The target is a regulatory domain protein from the bacterium Caldicellulosiruptor, possibly a single domain of a longer chain. The site is mostly helical, with a few loop residues, and mixes hydrophobic side chains with charged and polar ones.

Target sequence: MKKIELLKQDMDKVIKEIFMIAIDILGGPKKLVEYKRLTWLASLMEAIFVIYLHNEENKSADEIAEFLGISSQTAKTILQSKPEYAQMKLENSESSEKTHIAGGIAKIAYKKWKEENEKGSMAV

The binder is a 120-residue nanobody that meets the site with its three variable loops, CDR1, CDR2 and CDR3.

Starting nanobody: QVQLQESGGGLVQAGGSLRLSCAASGSTFSILQMGWYRQAPGKEREFVAGIILTTYTHYADSVKGRFTISRDNDTVYLQMNSLKPEDTAVYYCAANRGLRRFTSGGWDYWGQGTQVTVSS

Backbone model:
Amino acid sequence: MKKIELLKQDMDKVIKEIFMIAIDILGGPKKLVEYKRLTWLASLMEAIFVIYLHNEENKSADEIAEFLGISSQTAKTILQSKPEYAQMKLENSESSEKTHIAGGIAKIAYKKWKEENEKGSMAV
Amino acid sequence: QVQLQESGGGLVQAGGSLRLSCAASGSTFSILQMGWYRQAPGKEREFVAGIILTTYTHYADSVKGRFTISRDNDTVYLQMNSLKPEDTAVYYCAANRGLRRFTSGGWDYWGQGTQVTVSS
């Protein structure tokens, strides 16, 4: 009955939760300042949205692009990103690949969130 | 505070197999990465295999296709097949709370190591 309303009410909350997991994965606020990773935060939020909509709501790259007001190529780049690549490039300061790197980090954060929610889904 | 304990090392003939285990204990929540390193006598410690969460695996070129890393909660495993004498080393387990390049070596926690000896 209220399943659709609960999911809709929870979207912003869920995106924030995944974002905070990503911040912890990056080493927390102090590490972000020390490594000058703050330039990635907007891209990270965008990537988390793309990953969530694809995996939880089964949206295509084109549907995600329309929903978020971003290019289809940006959505495709995020969906094709590799966590291994993001890990390899994480300590570099180059900005030319930030969408790919953000996508990889977002995938790790989403996976961790999914695992934590599956453990907590039996709570009542 | 995390303690890492390796097990499963030993002597094996070339072409054989071994399975290493590493159990983490203590404050183990939020361990993001676990991995295996090795150090042969007179050589520098080198990366062997690593895993992020339970899913994203990485291998050194020298072990690809022969070794498989896996993880179940706070225990990481290394299945070593088709062993060669050059695989002889002390194998160390490592763990990290944040995302870190496997080659950086600056991980939070290290085990004491387990000896693997491959005879010809």

Residues are numbered sequentially along each chain, not by an antibody scheme. All structures and binding effects here are computed estimates that only experiments could confirm. Each variant is built on the running best, initially the starting nanobody, and compared with it.

## Variant 1: positions 53 and 58

Per the model, changing L to R at position 53 and H to R at position 58 probably impairs recognition of the target severely. In CDR2, L53 rests against the target's I108, K111 and K112, while H58 makes no steady contact. The variant has no reliable pose from which to read new contacts. Positive charge beside the target's lysines is a plausible cause, but the substitutions cannot be separated here. Both are dropped.

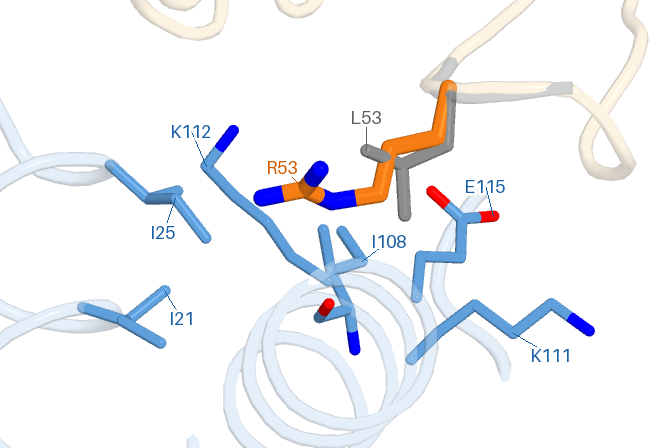
L to R at position 53, overlaid on the earlier pose near target I108, K111 and K112, with the old side chain gray, the new one orange and target residues blue. Here and below, any dashes link polar atoms that lie close in one sampled model; only those that persist from model to model count as bonds in the text.

## Variant 2: position 53

The binder is changed by L to R at position 53 alone. What follows for predicted binding is a large impairment, and again the model cannot place the binder with confidence. This substitution therefore does harm without any change at position 58. Leucine can lie against isoleucine and the hydrocarbon stems of lysines, whereas arginine is probably repelled by their charged tips. L53 stays.

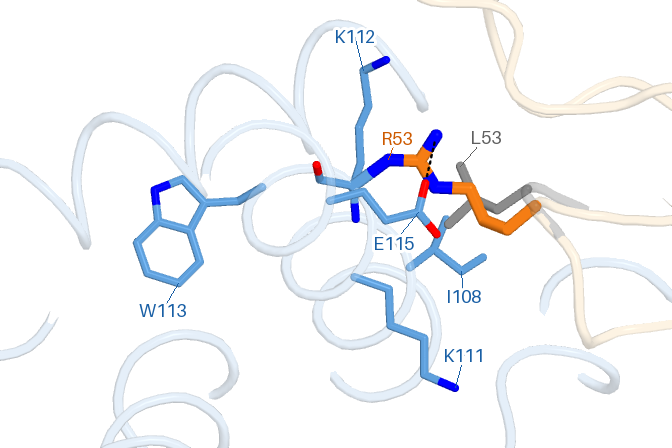
L to R at position 53, with target I108, K111, K112 and E115.

## Variant 3: positions 99 and 100

The pairing of L to V at position 99 with R to H at position 100 is worth a look, because it impairs predicted binding. In CDR3, L99 forms a backbone-to-backbone hydrogen bond with the target's I25 and packs among I25, Q87, L90 and I108. The binder's R100 has a backbone hydrogen bond to Q87 and a salt bridge with E91.

No dependable pose emerges for the variant. Valine's shorter reach or histidine's mostly neutral ring could be responsible, and neither is kept.

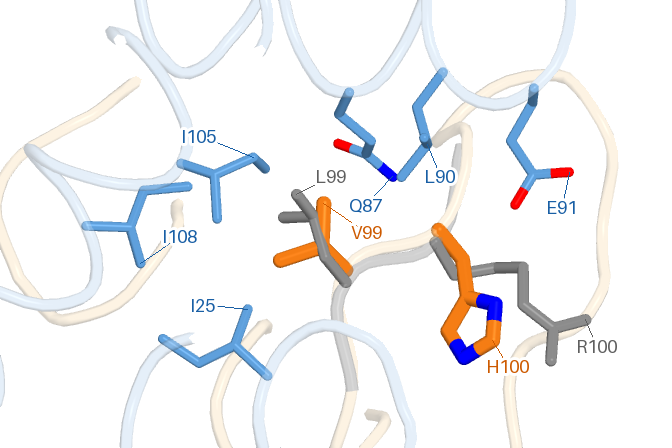
L to V at position 99 and R to H at position 100, with target I25, Q87, L90, E91 and I108.

## Variant 4: position 56

Once Y to W at position 56 is adopted, the binder is predicted to bind more tightly. Y56, in CDR2, packs against the target's P83 and I108. Tryptophan keeps those contacts and extends to E84 and K111. Its broader ring probably covers more of the helical surface, including the nonpolar parts of charged side chains. This variant becomes the running best.

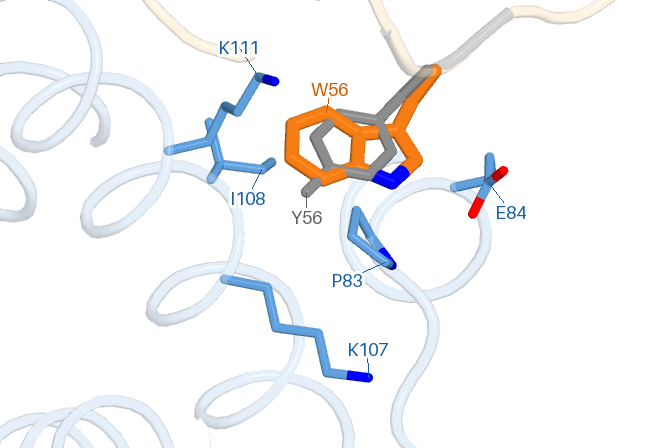
Y to W at position 56, with target P83, E84, K107, I108 and K111.

## Variant 5: position 30

The computed effect of S to Y at position 30, judged against the running best, is a reduction in binding. This CDR1 residue only grazes the target's K112, whether it is serine or tyrosine. The ring adds bulk without adding packing, but the contacts do not explain the loss. The substitution is discarded.

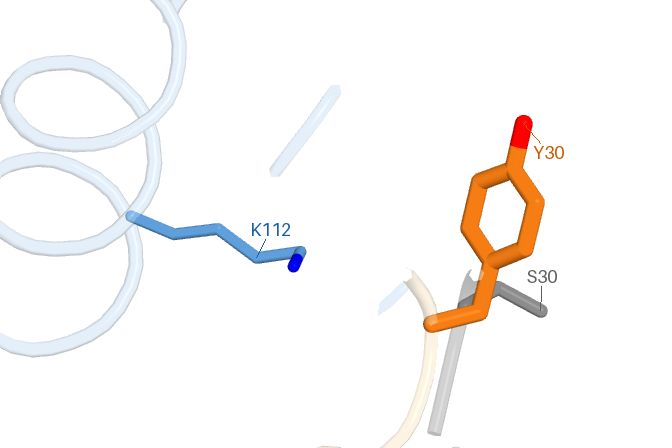
S to Y at position 30, with target K112.

## Variant 6: position 53

For the variant with L to E at position 53, predicted affinity is lower than for the running best. Glutamate still lies against the target's K111 and K112 and forms a salt bridge with K112. However, it gives up leucine's contact with I108 and sits near the like charge of E115. Elsewhere, the target's Q87 loses its hydrogen bonds with the binder's Q33 and R100 while gaining a backbone hydrogen bond with F102.

The salt bridge apparently cannot repay these costs. With either charge disfavored at this position, L53 remains.

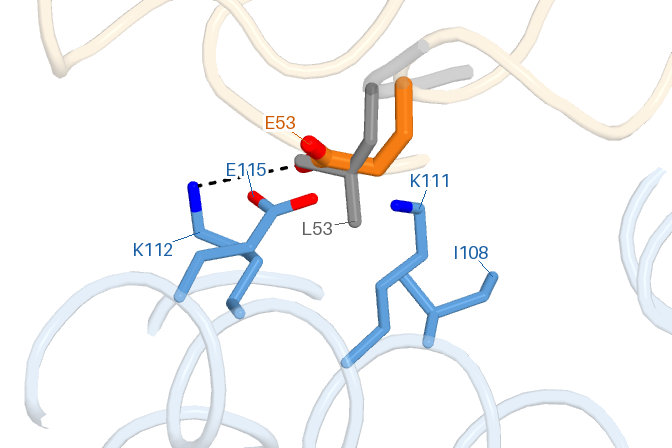
L to E at position 53, with target I108, K111, K112 and E115.

## Variant 7: positions 30 and 55

Per the model, S to L at position 30 together with T to E at position 55 probably enhances recognition of the target. Both original residues make only glancing contact. Now L30 packs against the target's K112, and E55, in CDR2, both packs against K111 and forms a salt bridge with it. The binder's L99 also picks up A86, while R100 loses its salt bridge with E91.

The pair illustrates two ways to engage a lysine, through its greasy stem or its charged tip, though the credit cannot be divided. Both substitutions enter the running best.

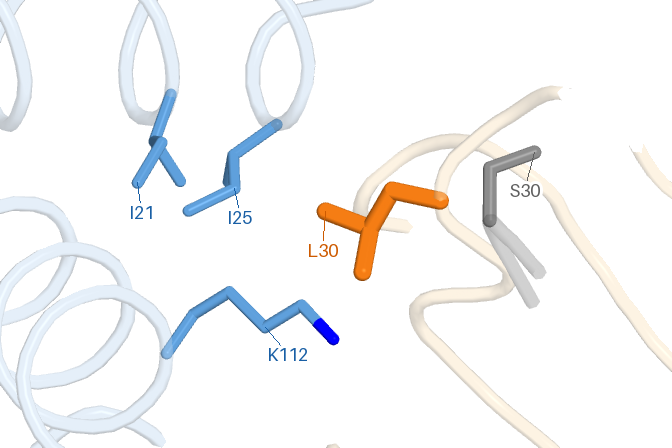
S to L at position 30, with target I21, I25 and K112.

## Variant 8: positions 33, 98, 100 and 102

The binder is changed by Q to I at position 33, G to V at position 98, R to K at position 100 and F to Y at position 102. What follows for modelled binding is enhancement.

In CDR3, G98 only brushes the target's D24 and I25, whereas valine packs against I25 and G27. K100 retains the backbone hydrogen bond to Q87, and Y102 lies against Q87 as phenylalanine does. In CDR1, I33 gives up glutamine's hydrogen bond to Q87 and hardly reaches it. Meanwhile, the binder's R101 regains its salt bridge with E91, and L99 loses touch with A86.

Valine's added surface may help, but no substitution is isolated. All four are carried forward.

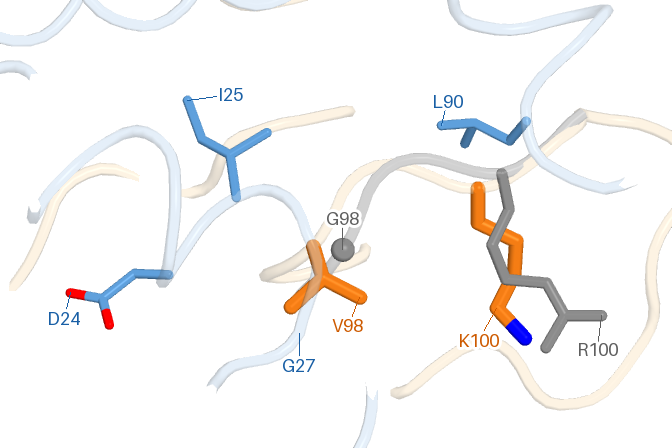
G to V at position 98 and R to K at position 100, with target D24, I25, G27 and L90.

## Variant 9: positions 99 and 102

Combining L to P at position 99 with Y to N at position 102 is worth a look, because it sharply impairs predicted binding. The pose becomes uncertain, so any explanation rests on the old contacts. Proline lacks a backbone NH and restricts the loop, which could disturb both L99's hydrogen bond with the target's I25 and its packing. Asparagine removes the ring that rests on Q87. The running best is unchanged.

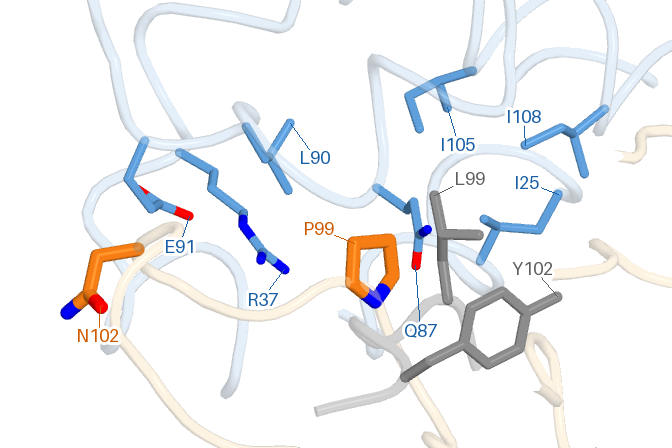
L to P at position 99 and Y to N at position 102, with target I25, Q87, L90 and I108.

## Variant 10: position 32

Once L to E at position 32 is introduced, the binder is expected to bind far more loosely. L32, in CDR1, packs against the target's I25, and the glutamate variant yields no trustworthy pose. A carboxylate pressed against isoleucine would probably shed water without finding a polar partner. Even a small hydrophobic contact can be intolerant of charge, and L32 is retained.

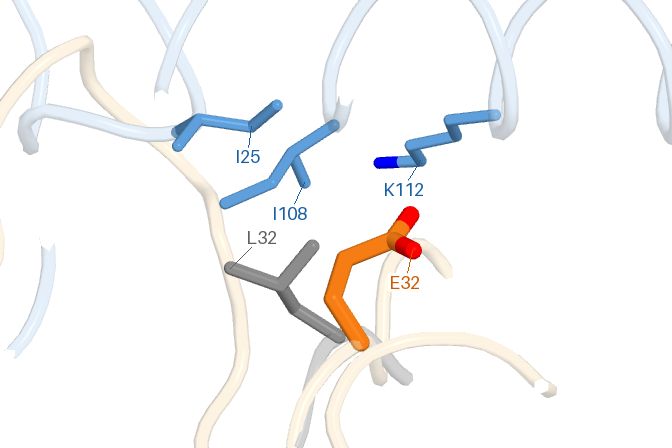
L to E at position 32, overlaid on the earlier pose, with target I25, I108 and K112.

## Variant 11: positions 55 and 99

The predicted effect of E to T at position 55 with L to V at position 99, judged against the running best, is a large reduction in binding. Threonine loses the salt bridge and packing with the target's K111. V99 keeps the backbone hydrogen bond with I25 and the contact with Q87, and it reaches I105, but it no longer packs against I25, L90 or I108. The binder's I33 gains packing with Q87 and I52 with P83, while W56 loses E84.

Both substitutions remove contacts, so either may contribute. The backbone bond survives, which suggests that the side chains matter in their own right. Neither change is kept.

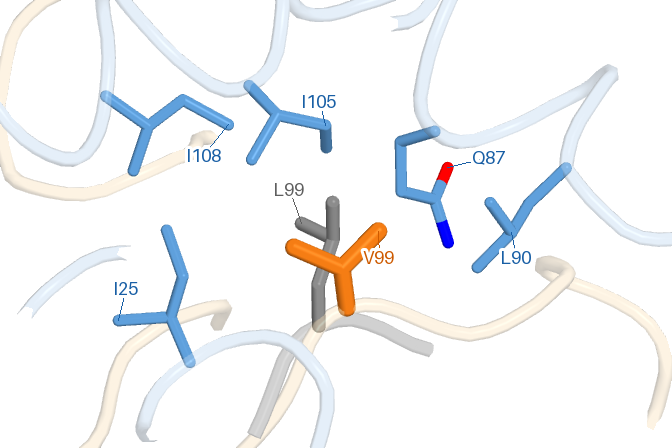
L to V at position 99, with target I25, Q87, L90, I105 and I108.

## Variant 12: positions 52 and 102

With I to Q at position 52 and Y to V at position 102, computed affinity is much lower than for the running best. I52, in CDR2, packs against the target's Q87 and I108, and Y102 also leans on Q87. The model finds no convincing placement for the variant. A polar amide at one position and a smaller side chain at the other may leave Q87 poorly supported, although their separate effects are unknown. Both are set aside.

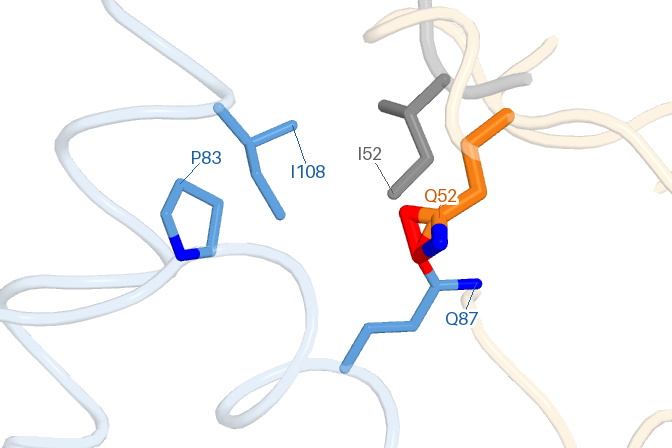
I to Q at position 52, with target P83, Q87 and I108.

## Variant 13: position 53

Per the model, L to F at position 53 probably impairs recognition of the target. Phenylalanine keeps leucine's contacts with the target's I108, K111 and K112 and adds E115, but the binder's W56 loses its contact with E84. The rigid ring may nudge CDR2 out of its preferred fit. Leucine outperforms arginine, glutamate and phenylalanine here, suggesting that shape matters alongside hydrophobicity, and it stays.

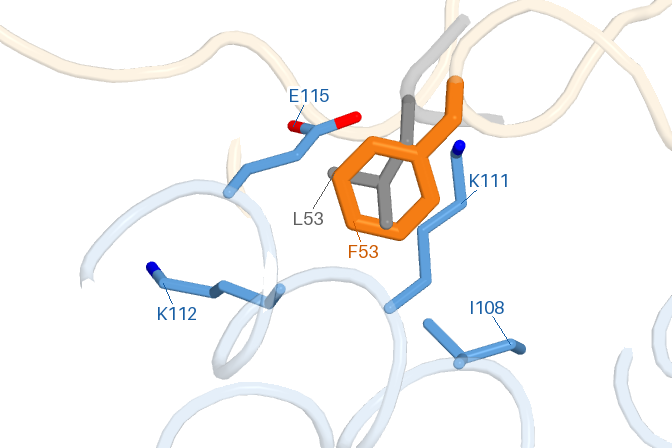
L to F at position 53, with target I108, K111, K112 and E115.

## Variant 14: positions 54 and 99

The binder is changed by T to I at position 54 and L to D at position 99. What follows for predicted binding is a severe impairment. T54, in CDR2, only skims the target's K111 and E115, whereas L99 is surrounded by I25, Q87, L90 and I108. No reliable pose remains. Aspartate in that largely nonpolar setting is the likelier culprit, but this pair alone cannot show it. Both substitutions are dropped.

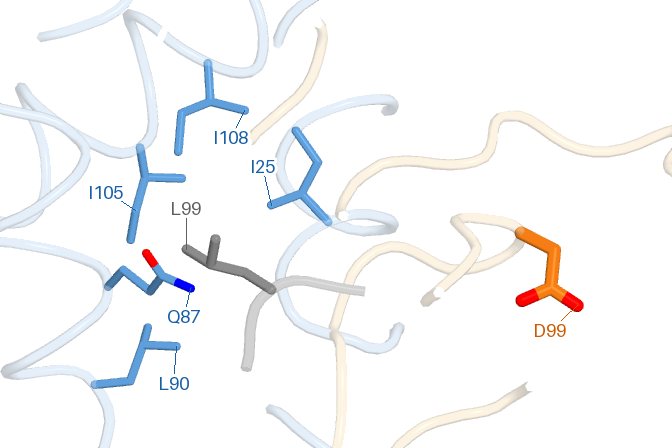
L to D at position 99, overlaid on the earlier pose, with target I25, Q87, L90, I105 and I108.

## Variant 15: position 54

The substitution T to D at position 54 is worth a look, because it improves predicted binding. Aspartate turns threonine's marginal contact into a salt bridge with the target's K111, and the binder's I52 gains packing with P83. D54 also lies near the like charge of E115, but the attraction apparently outweighs that repulsion. Unlike glutamate at position 53, this acid replaces a residue with little packing to lose. It joins the running best.

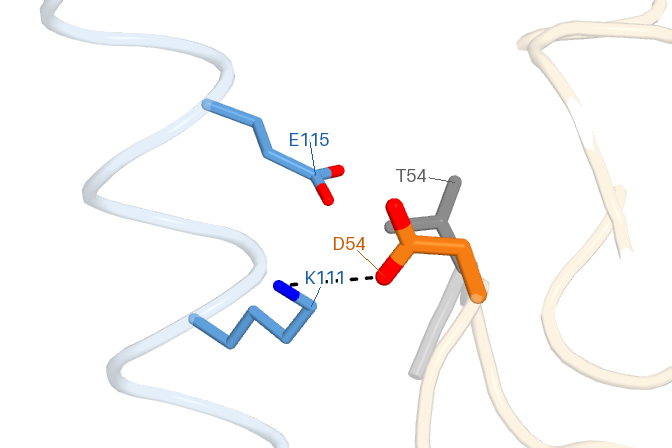
T to D at position 54, with target K111 and E115.

## Variant 16: position 99

Once L to D at position 99 is made on its own, the binder is predicted to bind far more loosely. Leucine's contacts with the target's I25, Q87, L90 and I108 give way to an unresolved pose. Aspartate is short and charged, so it probably neither fills this hydrophobic space nor tolerates burial there. That could also account for variant 14, leaving the effect of isoleucine at position 54 unknown. L99 is retained.

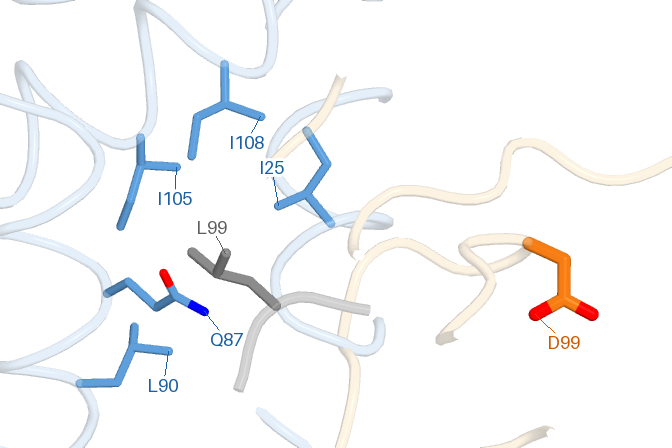
L to D at position 99, overlaid on the earlier pose, with target I25, Q87, L90, I105 and I108.

## The resulting design

Variant 15 is the overall best, with a confidently modelled interface and far better predicted binding than the starting nanobody. It carries the substituted residues L30, I33, D54, E55, W56, V98, K100 and Y102.

Final nanobody: QVQLQESGGGLVQAGGSLRLSCAASGSTFLILIMGWYRQAPGKEREFVAGIILDEWTHYADSVKGRFTISRDNDTVYLQMNSLKPEDTAVYYCAANRVLKRYTSGGWDYWGQGTQVTVSS

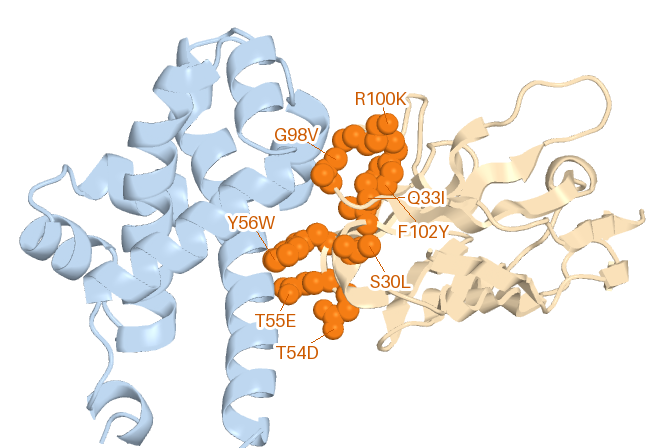
The whole final complex, with the target pale blue, the binder pale orange and side chains that differ from the start as orange spheres.

## What this target wants

The predictions favor a hydrophobic center. The binder's L99 packs among the target's I25, Q87, L90 and I108 and hydrogen bonds to the backbone of I25, and every variant that replaces it fares worse. L32 covers I25, and I52 rests on P83, Q87 and I108. Position 53 prefers leucine against K111 and K112, while position 56 benefits from tryptophan's broad ring, which spans P83, E84, K107, I108 and K111.

Around that center, the model favors matched charges: acids at binder positions 54 and 55 for K111, and R101 for E91 and the nearby M88. The best design also has V98 against G27, a backbone hydrogen bond from position 100 to Q87 and an aromatic ring at position 102 against Q87, though none of these is tested alone.

The predictions argue against acids at positions 32 and 99, either charge or phenylalanine at position 53, and tyrosine at position 30. New charges look most useful where they reach an opposite charge without displacing hydrophobic packing.